The target is a histidine phosphatase from Flaviflexus.

Target sequence: MKLVLMRHANAAGGSPDIARRLDDEGRAQAKARGKDLASFDFDVALVSAASRTKETFRLLQLDVEDVREESDLYFGSHETILLLLNSLPDTAETVLVVGHEPTISQAAAIFGAESERAQEIRGGVSPSTAIVLEFKNWNGPAEIVEIFAN

Starting minibinder: MLSRKEIYAVALEIPREVFDRTGDVERAKKLSDYVSQRLFEMLASGASNEELLEELRRIARQN

The two are predicted to dock like this:
Amino acid sequence: MKLVLMRHANAAGGSPDIARRLDDEGRAQAKARGKDLASFDFDVALVSAASRTKETFRLLQLDVEDVREESDLYFGSHETILLLLNSLPDTAETVLVVGHEPTISQAAAIFGAESERAQEIRGGVSPSTAIVLEFKNWNGPAEIVEIFAN
Amino acid sequence: MLSRKEIYAVALEIPREVFDRTGDVERAKKLSDYVSQRLFEMLASGASNEELLEELRRIARQN
């Protein structure tokens, strides 16, 4: 099973926070990252309810049939991500999550704690970073197999 | 007869409902952290799906 944990692309300031949109750099970042992710066959995309995460996902231009907007990804932790994964049908083998810092890097470092590459992400990740983790099952350890960054 | 997947879904709904109702991000975050911590503690202690569901319903009624 594969999980791709992705931080939303660069966002403009503004208020309320949930409504902040991508800036021009962020839109370019999302389009570029979409090319890196195009070879994945995602069964499900879990996208935080924030405007910036939804806009990031739209600009990835991926062909995903099961796209879910999840308000719990806006306020949740790595444990929220684990609950979401375990609630998915057994047919969901390749999953994309589009979320926020610090949750994305913390989840990747915790799930991939035994991976040599965990050190690359423990300090946080830049906007549009996508971390690819490979699991035998959602409750076991993951291996960090790829990191796409700016 | 509730599956483990349904237990996880119930756990997610508790803070989601509070967020959708109130818009209070900090309240929803604290509740989410509490629910998940409680659930994983009970799982580690060998709780049944029935015990898990009862605790989740108790938490929901209090929020």

All structures and binding effects described here are computed, not measured.

## Design 1: P15R+F40K

The starting minibinder is the first template, the running best against which substitutions are judged. Its P15, on helix 1, rests against target F75, while F40, on helix 2, covers target E79, L82 and L83. This design underperforms badly in silico. No reliable binding arrangement emerges, plausibly because charges enter two largely hydrophobic contacts.

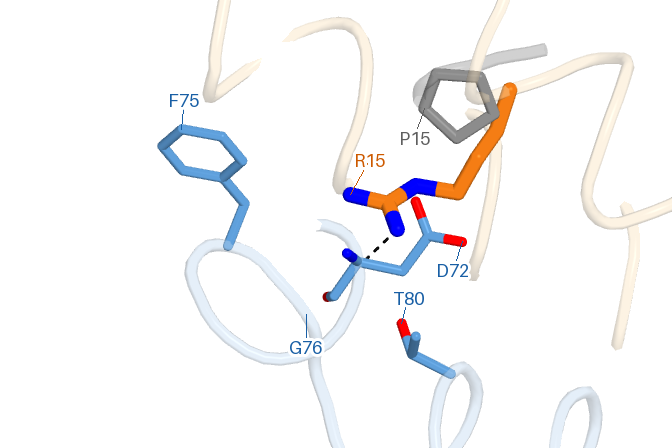
P15R beside target D72, F75, G76 and T80, with the old side chain gray, the new one orange and target residues blue. Here and below, any dashes link polar atoms that lie close in one sampled model; the description keeps to bonds found in a majority of the models.

## Design 2: K5R+Y8W

On helix 1, K5 forms a salt bridge with target D90 and hydrogen bonds to the N86 and L88 backbones; binder Y8 lies against target L83 and N86. The pair is expected to hurt. R5 keeps the D90 and L88 bonds but loses the one to N86, and W8 adds target S87. Tryptophan may be too bulky here, though its effect is not isolated.

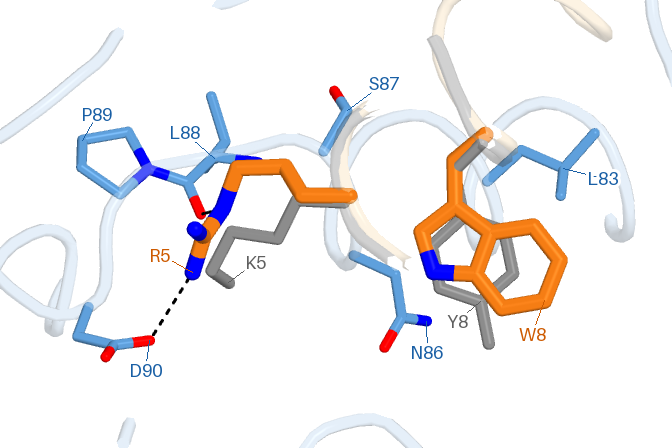
K5R+Y8W with target L83 and N86 through D90.

## Design 3: Y8F+A9K

Binder Y8 contacts target L83 and N86, and its neighbor A9 only grazes target S87. The prediction is essentially unchanged. F8 retains both contacts and K9 settles against S87, suggesting that the ring at position 8 matters more than its hydroxyl.

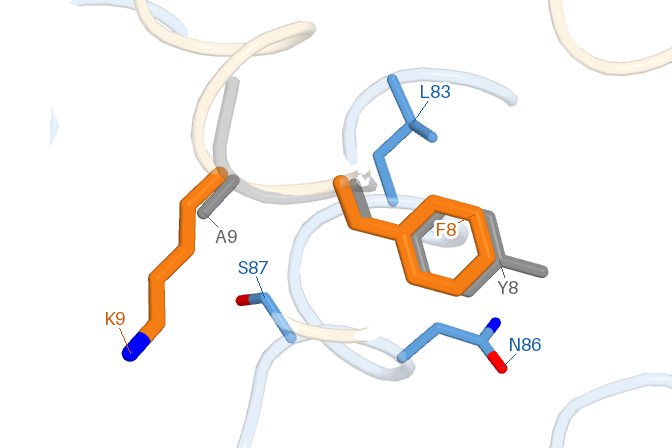
Y8F+A9K with target L83, N86 and S87.

## Design 4: R16K+A28G

R16, on helix 1, forms salt bridges with target E70 and D72, and A28, on helix 2, touches target F75. This design comes out level with the template. K16 bridges only to E70, and G28 largely loses F75. New contacts, from binder L12 to target D72 and binder D20 to target S71, may compensate.

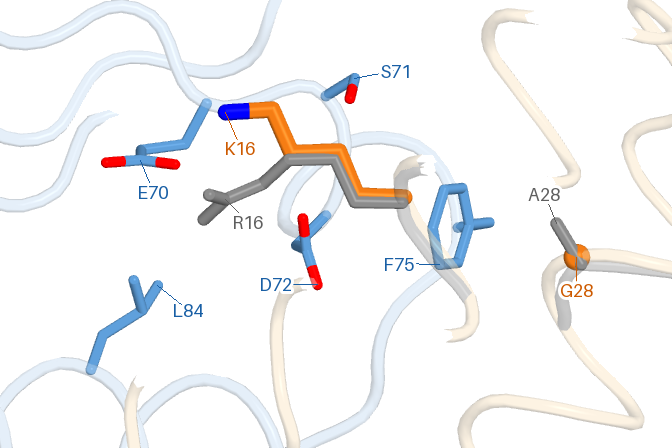
R16K+A28G with target E70, S71, D72 and F75.

## Design 5: L39D+F40Y

On helix 2, L39 skims target L83, while F40 sits against target E79, L82 and L83. The design falls far behind in the prediction, with no dependable placement on the target. An aspartate may be costly near hydrophobic L83 and acidic E79, or may disturb the binder's own fold. The added hydroxyl at position 40 could also contribute.

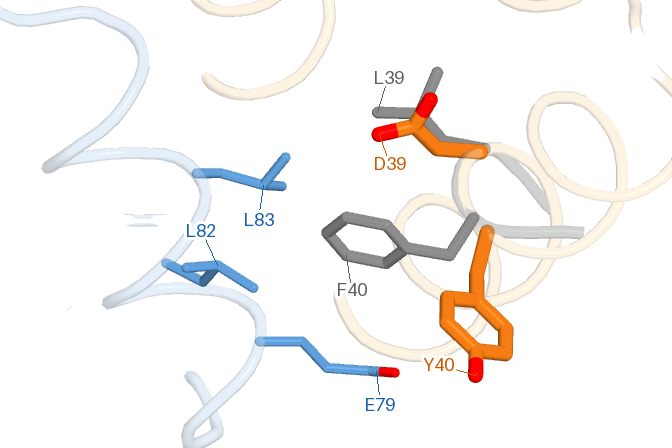
L39D+F40Y laid onto the template's pose, with target E79, L82 and L83.

## Design 6: D33N+Q37Y

Both helix 2 residues are peripheral: D33 brushes target S77 and E79, and Q37 just reaches E79. Replacing them makes little difference in silico. N33 stays near S77, Y37 finds no lasting partner, and binder S36 loses its hydrogen bond to E79, which suggests that this bond is not essential.

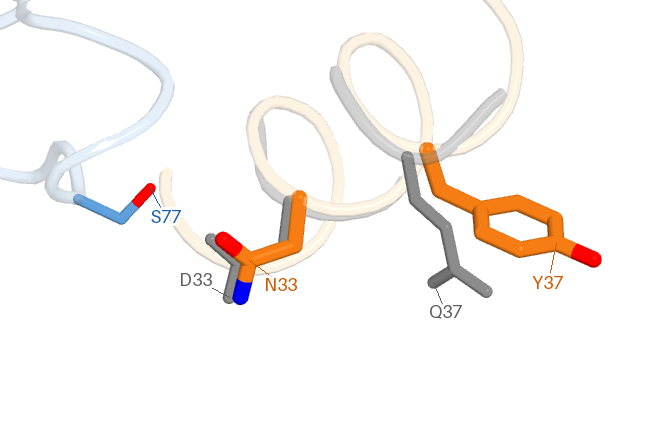
D33N+Q37Y with target S77.

## Design 7: K5W+R16H

Binder K5 engages target D90 and the nearby backbone, while binder R16 pairs with target E70 and D72. These substitutions are expected to hurt severely. The modelled complex is too uncertain to show contacts. Tryptophan cannot reproduce lysine's charged interactions and histidine is mostly neutral, so lost attraction to the target's acidic residues is a plausible cause.

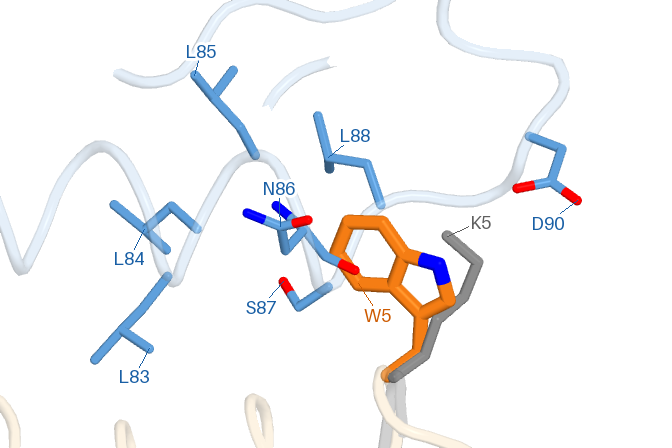
K5W overlaid on the template's pose, with target L83 through L88 and D90.

## Design 8: A9R+R16K

On helix 1, A9 has only a glancing contact with target S87, and R16 bridges to target E70 and D72. This design outperforms the template in silico and replaces it. R9 lies along S87 and hydrogen bonds to its backbone, K16 keeps only faint contacts, and binder L12 gains target D72. The new R9 bond is a likely contributor, since R16K also appears in the neutral design 4, but neither substitution is tested alone.

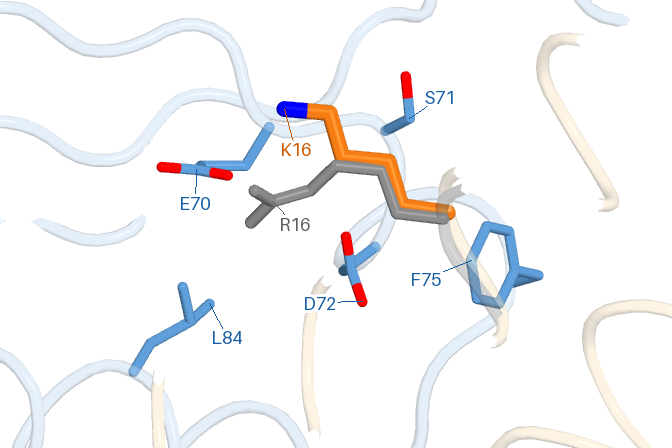
R16K with target E70, S71, D72 and F75.

## Design 9: K5R+L12V

In the new template, K5 engages target N86, L88, P89 and D90, and L12, also on helix 1, contacts target D72, L83 and L84. No clear change is predicted. V12 keeps the same partners, and R5 preserves the D90 salt bridge, so both substitutions appear conservative. Binder R9 trades its S87 bond for a salt bridge with target E70, while approaching the like charge of target R68.

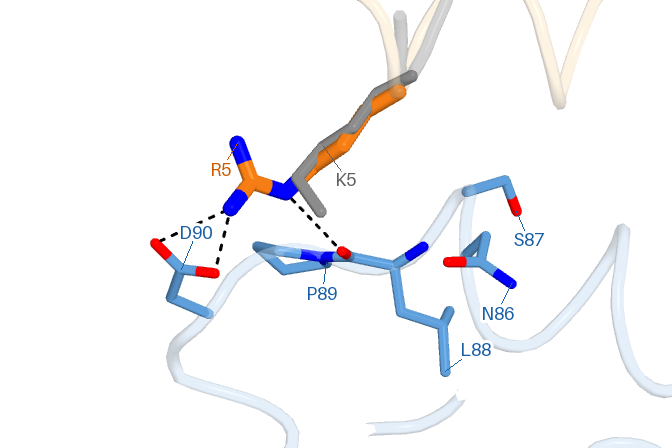
K5R with target N86 through D90.

## Design 10: K16A+L39V

Binder K16 hovers at the edge of target E70, S71, D72 and F75, and binder L39 makes marginal contact with target L83. The design comes out ahead in the prediction and becomes the template, keeping R9. Both smaller residues remain peripheral, while R9 exchanges its S87 bond for a salt bridge with E70. Removing K16 may leave E70 freer for R9, but the same switch accompanies no gain in design 9, so contacts do not fully explain the result.

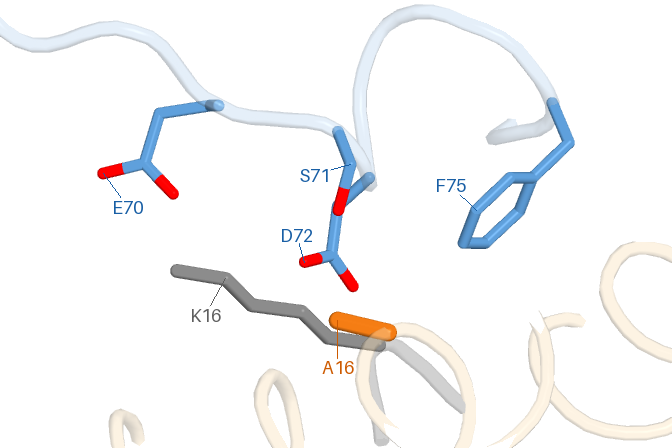
K16A with target E70, S71, D72 and F75.

## Design 11: A28L+S32L

On helix 2, A28 and S32 both meet target F75, and S32 hydrogen bonds to target T80. The two leucines underperform by a wide margin in silico. Both still touch F75, now joined by binder V25 and K29, but the T80 bond disappears, as do the R9 bridge to target E70 and the L12 contact with target D72. The extra bulk probably shifts the binder enough to loosen helix 1.

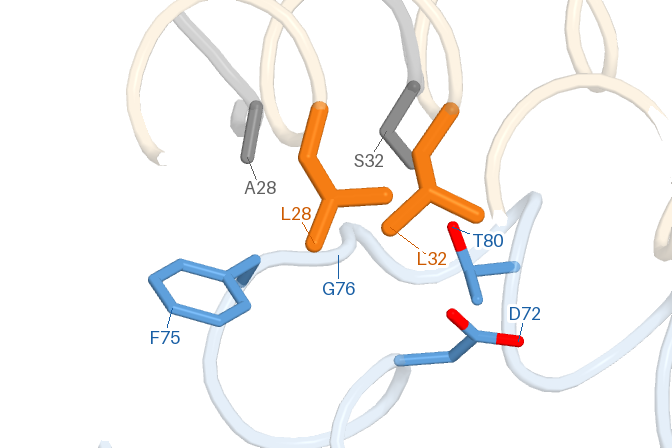
A28L+S32L with target D72, F75, G76 and T80.

## Design 12: L12N+P15L

Binder L12 lies against target D72, L83 and L84, and P15, one turn along, meets target F75. This pair is expected to hurt greatly. No trustworthy complex is predicted. Asparagine may leave a polar amide unsatisfied against the target's leucines, and leucine at position 15 may crowd F75 or alter the shape of helix 1.

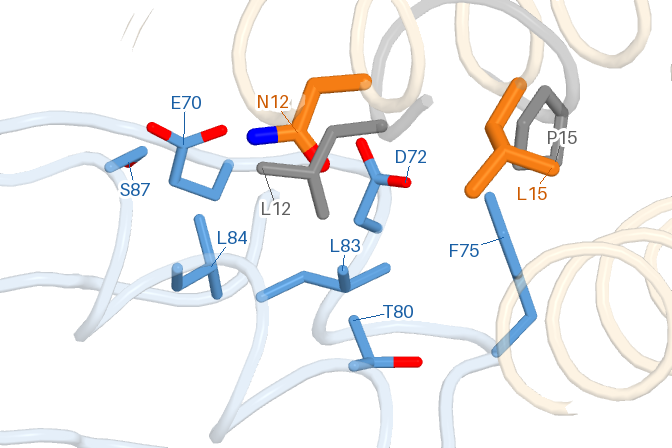
L12N+P15L laid onto the template's pose, with target D72, F75, L83 and L84.

## Design 13: K5R+Q37G

Binder K5 touches target S87 through P89, bonding to the L88 backbone and D90, while binder Q37 scarcely reaches target E79. The prediction stays about the same. R5 retains both bonds, and the G37 backbone hydrogen bonds to E79. As in design 9, arginine seems an adequate stand-in for lysine, which points toward W8 as the liability in design 2.

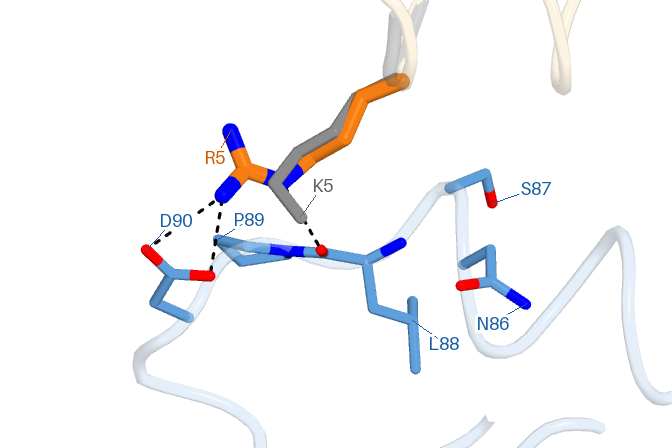
K5R with target S87, L88, P89 and D90.

## Design 14: Y8E+A16E

Binder Y8 spans target L83, N86 and S87, while binder A16 lightly brushes target S71, D72 and F75. The design comes out far behind in the prediction and cannot be placed with confidence. E8 gives up an aromatic surface, and E16 is probably repelled by target E70 and D72.

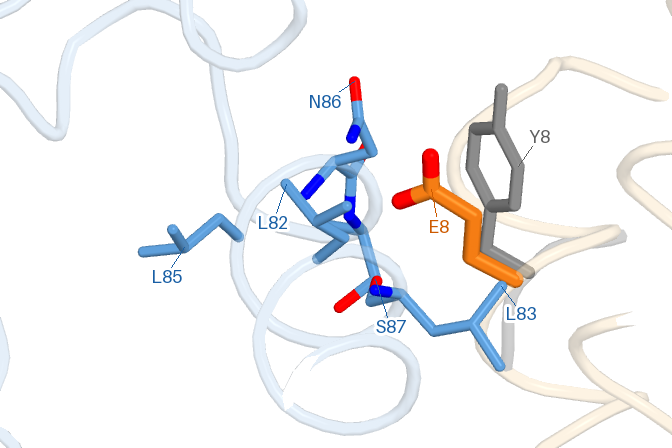
Y8E overlaid on the template's pose, with target L82, L83, N86 and S87.

## Design 15: Y8H+S36K

Y8 rests on target L83, N86 and S87, and S36, on helix 2, hydrogen bonds to target E79. In silico, this design underperforms heavily. K36 gains a salt bridge with E79 and hydrogen bonds to target S77 and T80, but other binder residues lose target partners: H8 loses N86, S32 its T80 bond, and F40 both E79 and L82. The long lysine may displace more useful contacts than it adds, and the smaller ring may compound the loss.

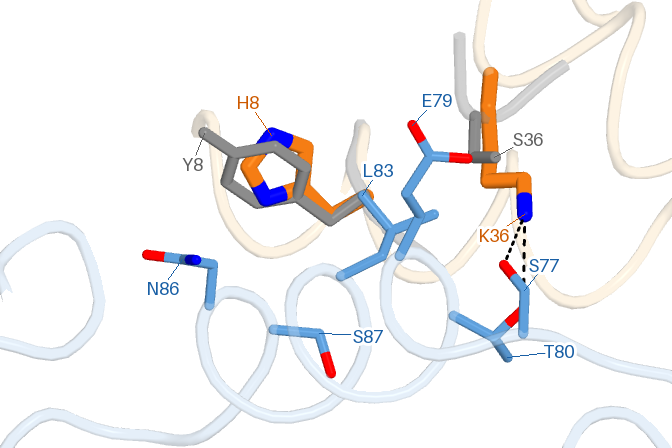
Y8H+S36K with target S77, E79, T80, L83 and N86.

## Design 16: R9E+D33T

Binder R9 forms a salt bridge with target E70, and binder D33 sits at the fringe of target S77 and E79. The substitutions are expected to hurt. E9 merely grazes target S87, T33 stays peripheral, and binder S36 fits less closely against E79. Charge reversal is the likelier cause, as it removes the bridge and position 33 tolerates a change in design 6.

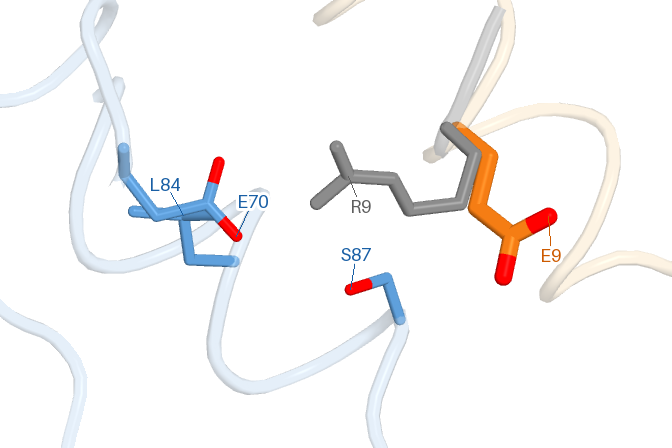
R9E with target E70, L84 and S87.

## Design 17: Q37Y+V39Y

On helix 2, Q37 and V39 make minimal contact with target E79 and L83, respectively. The design roughly ties with the template in silico. Y37 remains marginal, while Y39 and binder A11 now lean on L83. Further coverage of this leucine apparently adds little.

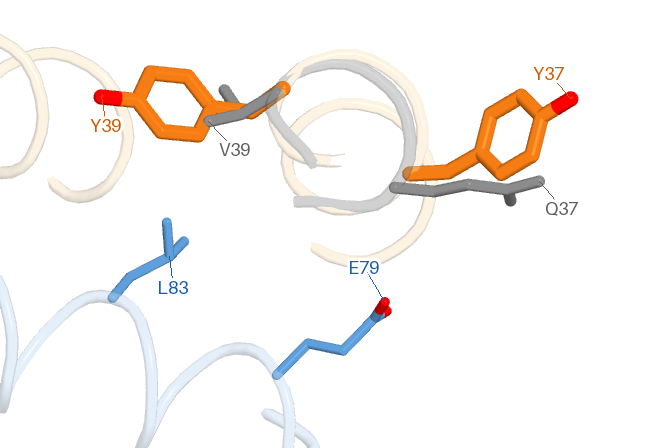
Q37Y+V39Y with target E79 and L83.

## What the predictions favor

The best overall is design 10, which carries A9R+R16A+L39V relative to the start, outperforms it in silico and has a confidently predicted interface.

Final sequence: MLSRKEIYRVALEIPAEVFDRTGDVERAKKLSDYVSQRVFEMLASGASNEELLEELRRIARQN

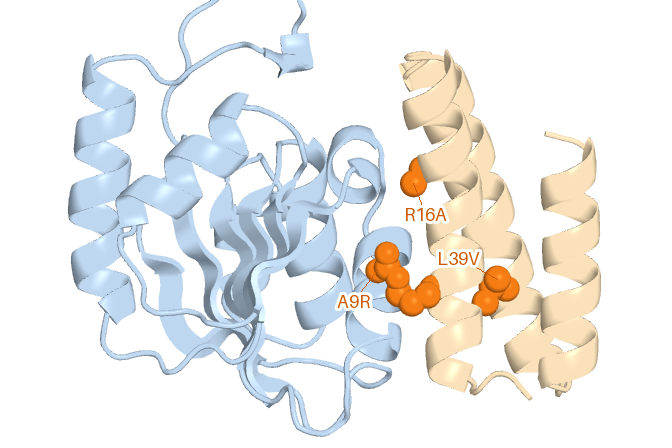
The final complex, with the target pale blue, the binder pale orange and the side chains of A9R+R16A+L39V as orange spheres.

The predictions favor a binder that covers two hydrophobic patches. Around target Y74 and F75, binder P15, F19, V25, A28 and S32 supply the fit, with small side chains preferred at 28 and 32; F19 and V25 are never varied. Around target L82 through L84, the favored residues are tyrosine or phenylalanine at binder position 8, leucine or valine at 12, and the original phenylalanine at 40, with a compact S36 beside target E79.

Positive charge is favored at particular sites: lysine or arginine at binder position 5 for target D90 and the L88 backbone, and arginine at 9 for target E70 or S87. Alanine suffices at 16, positions 33 and 37 appear permissive, and 39 accepts leucine, valine or tyrosine.

The predictions disfavor acidic residues at binder positions 8, 9, 16 and 39, charged or strongly polar replacements in the hydrophobic contacts, tryptophan at 5 or 8, and added bulk at 15, 28, 32 or 36. Because every substitution is tested in a pair, these preferences for individual positions remain inferences.